The target is a bacterial GIY-YIG nuclease family protein.

Target sequence: MTPATPPEGLRRALAHAGLEAALPGPGDLDLLPGTAGAYALILNLEHGVRVDRPPSAAGTLPEGWYVYAGSARGPGGIRARLARHFRTEKRPHWHIDQLTCAPGVRLWGSPAPDIRECDLVAKMSRLESFRTALPGFGSSDCRTCKGHLLVWEAKAGPSAAVRGI

Starting minibinder sequence: MAISEEKRKEFLDLLMIALERDDEKDFEKLHDYVETLSKEERKELAKEVEKIRNNYLKEESGHMEPDGVAFYKEFFDNLLERLKKD

Folding the sequences together gives this model.
């Protein structure tokens, strides 16, 4: 009985980027707003995950902590979008589904309704503990960000950056 | 206005459930609800759904494989056909 929970350092990094420290999970959907806006999806990968779609952003993601930035504009807003991401059984139509459907993945969400998606990525990217995990992933419509999937690495000492995944 | 805010909200909730679950039963519930609406109510909803579809596909196509884009296009096209039926 030792399921991972978001590390304190990760929670502090997210708060510094303007996200709330409370991180609703699948059982907490009522805590998420039904309004449109940007959001962060926090992922703990218990096992390495091969990402091969889109081919332009392919790579292998080691186990670890990741943050994916997205935006919800459809009916039901951020809550509906994160509710879909929290389901593990679905047709993997979306590129992020390669991660959210991975065995052993654990997921949390943080709404960012007042921040644009690219600005959220920029805020997180200024922190030394965040690095781009897969260049080009999730950023097909963005001209300024290297990617919208970030890996978080604790700063207790030098940590190798996750190579271009 | 032809459709009440209460009916509009119920339609949008049913649409959200259908999009979220991708389950034939949810499609059936959505379609059944549409059949209870007047032609004028459906016509108003069709205008809103066209905007929702266009924005959804524009914002999300870069995050999907072509088969995923086609799936959501078909979903919206079928819904719009039912809303616009004379």

Nothing here has been tested at the bench: the structures and all effects on binding are a model's predictions.

## Position 60

What does E60M do? The binder's E60 forms a salt bridge with target R81 and lies against W94. The predicted effect is negative, so the starting sequence remains the working design. Methionine still meets W94 but cannot pair with R81. Although binder E59 takes over that bridge, the target probably favors having the acid at 60.

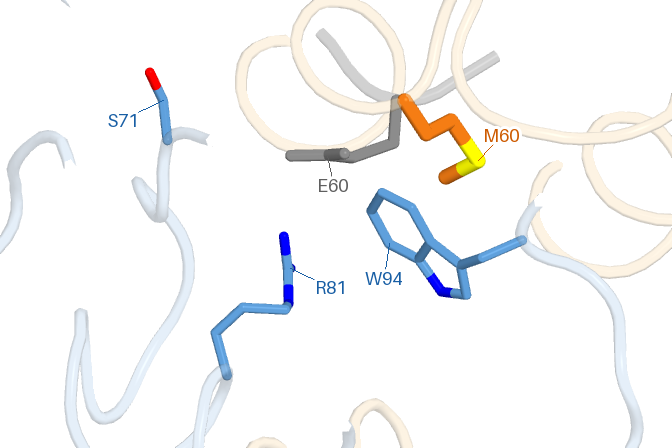
E60M near target S71, R81 and W94, with the old side chain in gray, the new one in orange and target residues in blue. Only one of the repeated predictions is pictured each time, with dashes for its possible hydrogen bonds; the text follows the consensus of the predictions, so the two can differ.

## Positions 56 and 63

What about Y56I+H63Y? Binder Y56 grazes target R81 and W94, while H63 touches W94 and G138 and hydrogen-bonds with H95. Predicted affinity holds about steady, and neither substitution is kept. I56 meets target G74, and Y63 keeps the histidine's contacts while adding a hydrogen bond to E117. Binder E65 loses its bond to target H95, so gains and losses may cancel.

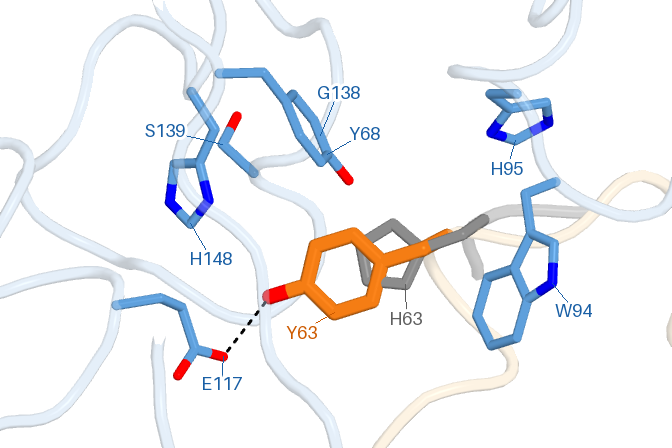
H63Y among target residues including W94, H95, E117 and G138.

## Position 62

How does G62S fare? The binder's G62 only skims target H95 and S140. The predicted effect is neutral, and glycine stays. Serine hydrogen-bonds to target S140 and D141, but the backbone bond between binder E65 and target H93 disappears, perhaps offsetting the gain.

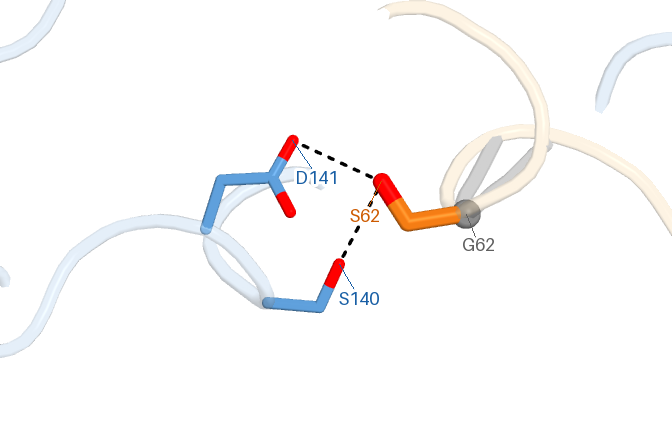
G62S beside target S140 and D141.

## Position 22

What happens with D22Y? D22, in a binder loop, has only marginal contact with target R91. This variant is predicted to destabilize the complex and is set aside. Tyrosine makes equally little contact with R91, so the contacts leave the result unexplained, though a bulky ring may suit this loop poorly.

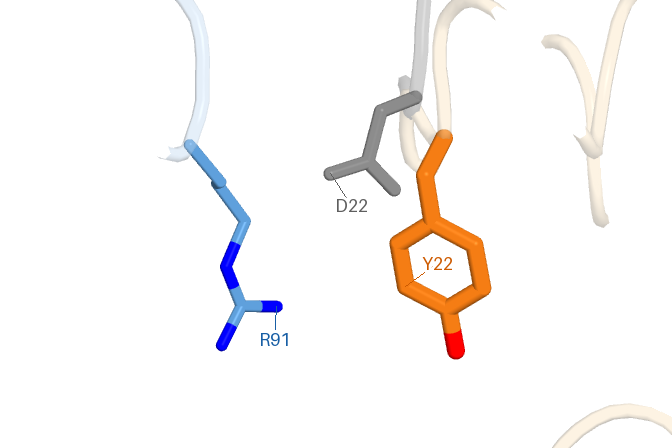
D22Y near target R91.

## Position 20

What follows from E20D? E20, in the binder's first helix, makes a backbone hydrogen bond to target R87. Predicted affinity is essentially unchanged, and E20 is retained. The shorter aspartate rests against target A80 and the R87 bond is gone, apparently an even trade.

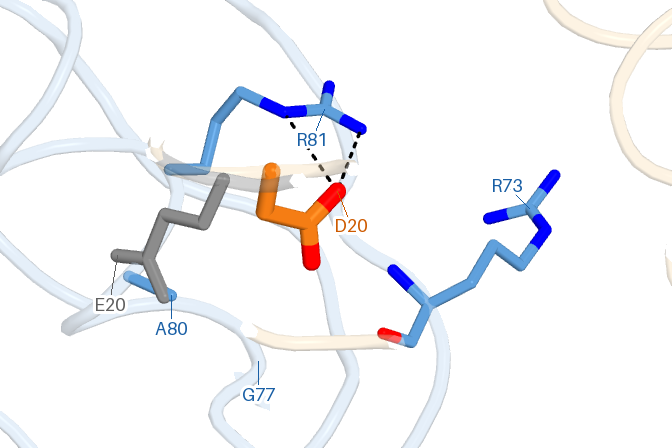
E20D near target R73, G77, A80 and R81, with the old binder overlaid on the new pose.

## Position 20 again

And E20P, replacing the same glutamate with its backbone bond to target R87? The predicted effect is negligible, leaving the working design as it is. Proline touches target R84 and makes backbone bonds to R84 and R87, but binder R21 comes near the like charge of R87. The position seems tolerant, perhaps because it relies little on a particular side chain.

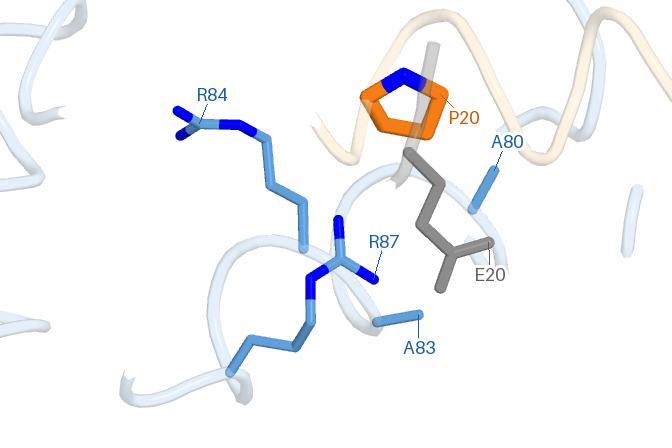
E20P with target A80, A83, R84 and R87.

## Position 68

What does G68A change? G68, in the binder's fourth helix, brushes target H93. The predicted effect is strongly negative, and glycine is kept. The model cannot place this variant reliably, so there are no new contacts to read. One possibility is that even a methyl group crowds the approach to H93.

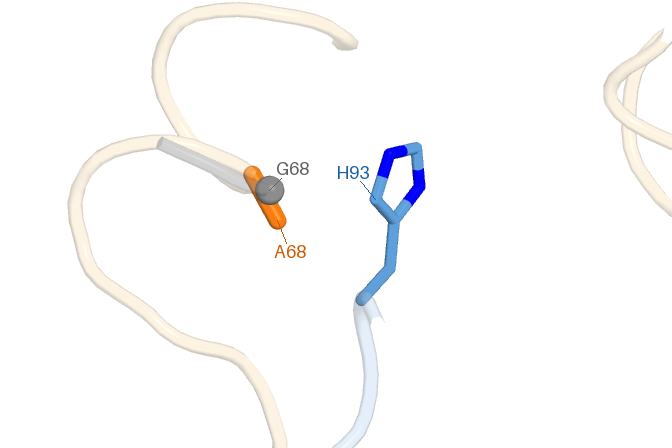
G68A beside target H93.

## Position 22 again

How does D22T compare? The binder's aspartate, as before, scarcely reaches target R91. Predicted affinity increases, and this variant becomes the working design. Threonine hydrogen-bonds to the backbone of target R91 and nestles against P92, although binder E65 loses touch with H95. A compact side chain bearing both a hydroxyl and a methyl seems to fit where aspartate and tyrosine find little to hold.

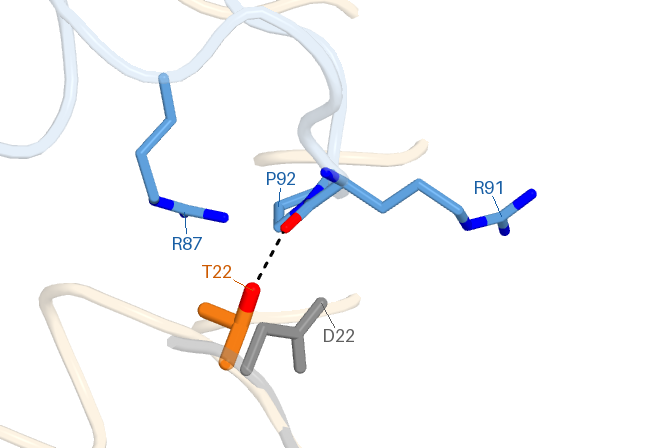
D22T with target R87, R91 and P92.

## Positions 59 and 72

What comes of E59V+Y72F? Binder E59 now forms a salt bridge with target R73, while Y72 lies against P92 and W94 and hydrogen-bonds to W94. The pair is predicted to destabilize the complex severely and is not adopted. V59 still touches R73 without the bridge, and F72 meets H93 and W94 without the hydrogen bond. Either lost polar contact could be responsible.

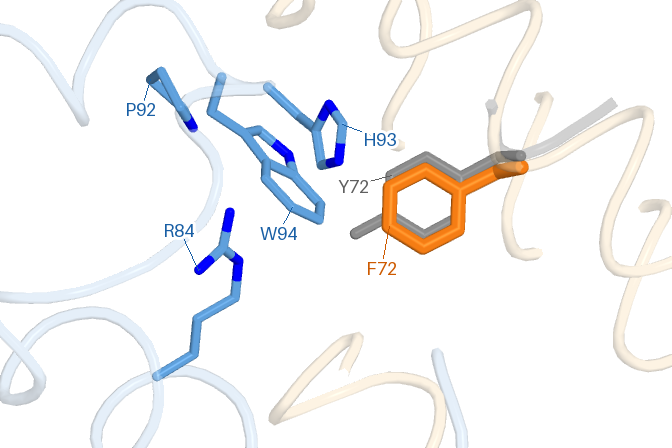
Y72F with target R84, P92, H93 and W94.

## Positions 52 and 59

What about I52F+E59R? In the binder's third helix, I52 sits against target P75 and E59 pairs with R73. Predicted affinity decreases sharply, so both stay as they were. No dependable binding arrangement emerges. Arginine might repel target R73, or phenylalanine might be too bulky beside P75, but this variant cannot separate the two.

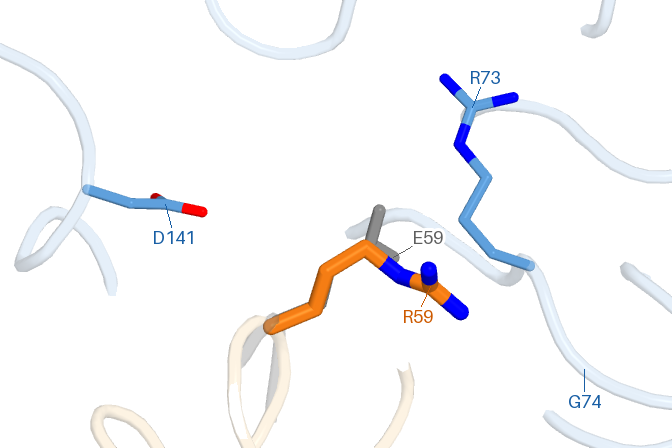
E59R near target R73, G74 and D141.

## Position 72

What does Y72F do alone? It removes just the hydroxyl from the binder tyrosine that touches target P92 and hydrogen-bonds to W94. The predicted effect is heavily negative, and Y72 remains. The ring still meets target H93 and W94, but its hydrogen bond is gone, and binder E60 bonds to W94 instead. The hydroxyl therefore appears important, and its loss could suffice to explain the outcome of E59V+Y72F.

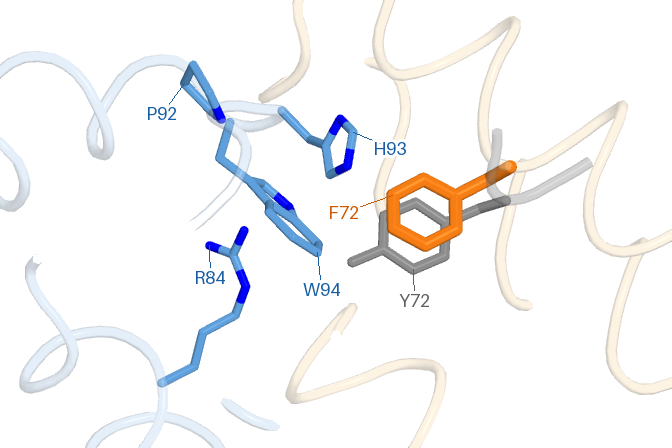
Y72F alone, near target R84, P92, H93 and W94.

## Position 55

How does N55D fare? N55, in the binder's third helix, lies just within reach of target R73. Predicted affinity stays about level, and the substitution is not carried forward. Aspartate makes no lasting contact with the target, probably because it sits too far out to use the nearby positive charge.

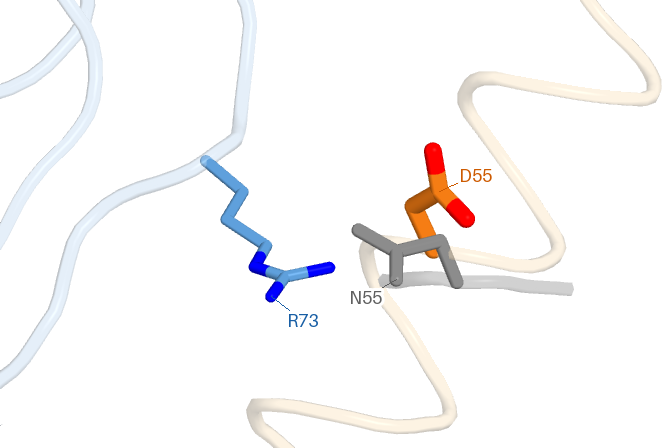
N55D near target R73.

## Positions 63 and 64

What happens with H63N+M64F? Binder H63 touches target G138, M64 leans on W94, and both make backbone hydrogen bonds with H95. This variant is predicted to destabilize the complex greatly and is dropped. Its placement on the target is too uncertain to interpret. Losing the ring at 63 or adding one at 64 may disturb the stretch that pairs with H95.

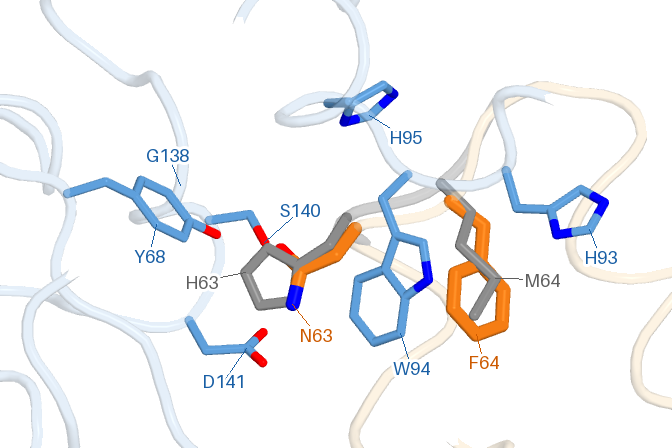
H63N+M64F among target residues including H93, W94, H95 and G138.

## Positions 15 and 65

What follows from L15F+E65Y? Binder L15 touches target P75. E65, in a loop, forms a salt bridge with R53 and lies against H93, sharing a backbone bond with it. The predicted effect is positive, and both substitutions join T22 in the working design.

F15 still meets P75. Y65 gives up the salt bridge but keeps the backbone bond, and spreads across target R53, P92, H93, W94, H95 and Q98. A broad ring plausibly suits this ring-rich patch, though the two substitutions' shares of the gain cannot be separated.

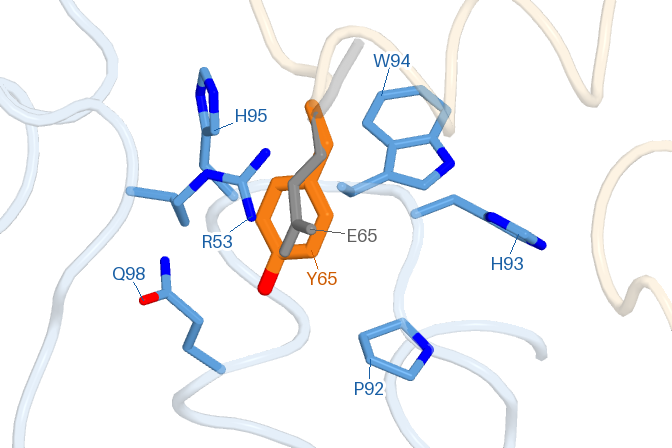
E65Y with target R53, P92, H93, W94, H95 and Q98.

## Positions 59 and 71

What does E59Q+F71N bring? In the working design, binder E59 rests against target R73 and F71 against H93. Predicted affinity decreases substantially, and neither is kept. Both contacts survive, and Q59 even hydrogen-bonds to R73, so these contacts do not explain the drop. The missing charge at 59 or the missing ring at 71 may matter, as may binder E20 and D23 slipping off target R81 and R87.

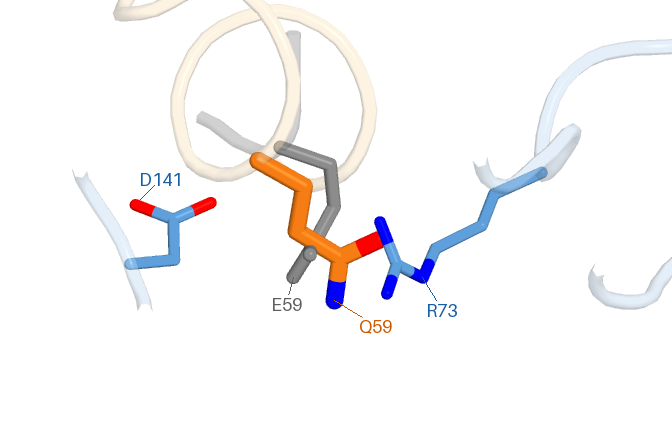
E59Q near target R73 and D141.

## Positions 65 and 72

And Y65E+Y72S? Binder Y65 covers the target patch from P92 to H95 along with R53 and Q98, while Y72 touches H93 and W94 and hydrogen-bonds to W94. The predicted effect is markedly negative, so both tyrosines stay. E65 regains its bridge to R53 but loses W94 and Q98, and S72 hardly reaches H93. Both changes pull away from W94, a likely cause that agrees with the Y72F result.

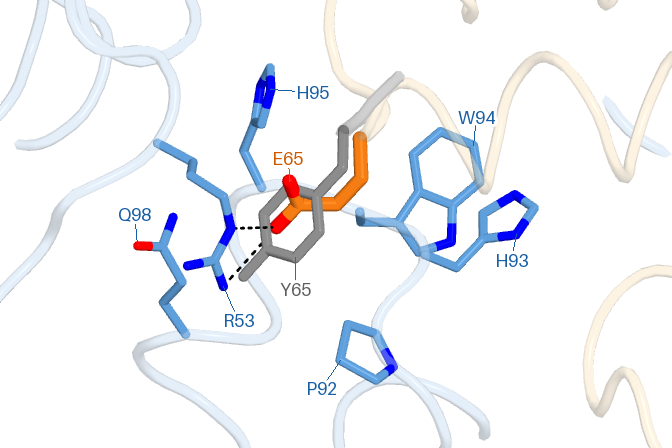
Y65E with target R53, P92, H93, W94, H95 and Q98.

## Threonine 22

What does T22Y do? By now the binder's T22 hydrogen-bonds to target R84. Predicted affinity decreases steeply, and threonine is retained. Tyrosine loses that bond and only grazes target R91 and H93, while neighboring binder D23 loses its salt bridge to R87. As with D22Y, the large ring seems a poor fit for this loop.

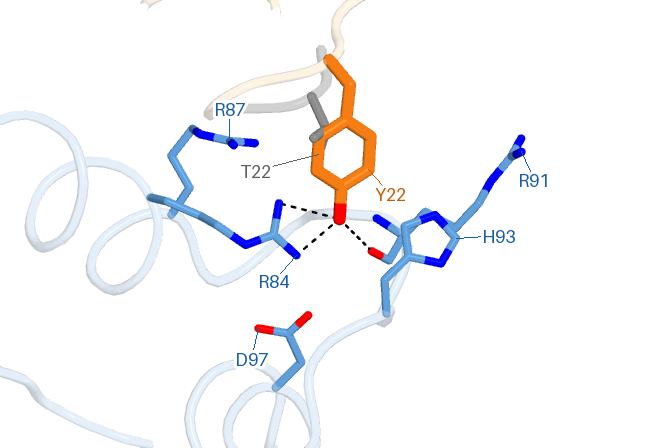
T22Y among target R84, R87, R91, H93 and D97.

## Position 16

How does M16G turn out? M16, in the binder's first helix, lies against target P75 and G76. The substitution is predicted to stabilize the complex and enters the working design. Glycine makes only faint contact with target P75, G76 and A80, but binder I17 now reaches A80. Removing the long side chain may let the helix settle more comfortably against the target.

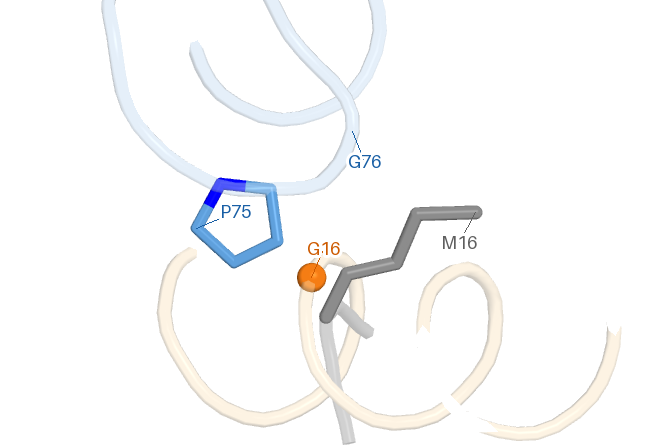
M16G beside target P75 and G76.

## The resulting design

The best design overall carries L15F+M16G+D22T+E65Y. Its predicted affinity is far higher than that of the starting design, and its interface is modelled with confidence.

Final sequence: MAISEEKRKEFLDLFGIALERTDEKDFEKLHDYVETLSKEERKELAKEVEKIRNNYLKEESGHMYPDGVAFYKEFFDNLLERLKKD

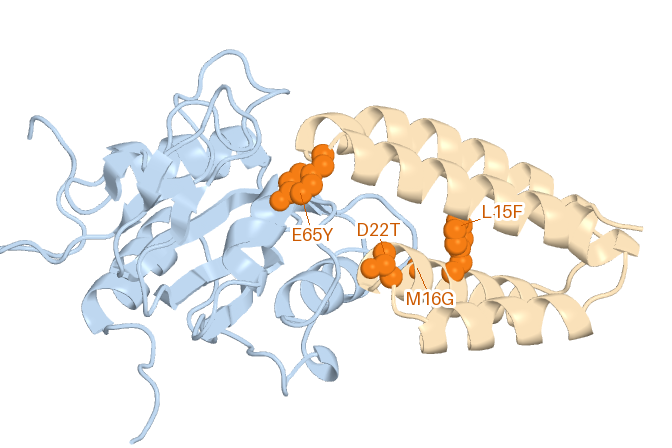
The whole final complex, with the target in pale blue, the binder in pale orange and side chains that differ from the start as orange spheres.

## What this target wants

The predictions favor aromatic side chains around the target's P92 to H95 loop. Binder Y72 supplies a ring and a hydroxyl that bonds to W94 and R84, and Y65 and F71 add ring contacts, though their separate contributions are untested. Binder residues 63 to 65 hold the same loop through backbone hydrogen bonds, with M64 against W94.

Along the target's arginines, the predictions favor an acid at binder position 60 for R81 and a small hydroxyl-bearing residue at 22 for R84. Binder D23 pairs with R87, and E20 also pairs with R81, although position 20 tolerated change earlier. Target P75 is met by the hydrophobic F15, L19 and I52, and A80 by I17, with glycine preferred to methionine at 16.

The modelled results argue against alanine at 68, tyrosine at 22, methionine at 60 and losing the hydroxyl at 72. Replacing E59, or changing H63 and M64 together, also calls for caution, though that evidence comes only from paired substitutions. Extra hydrogen bonds from 62 or 63 bring no predicted gain in variants that lose a bond elsewhere.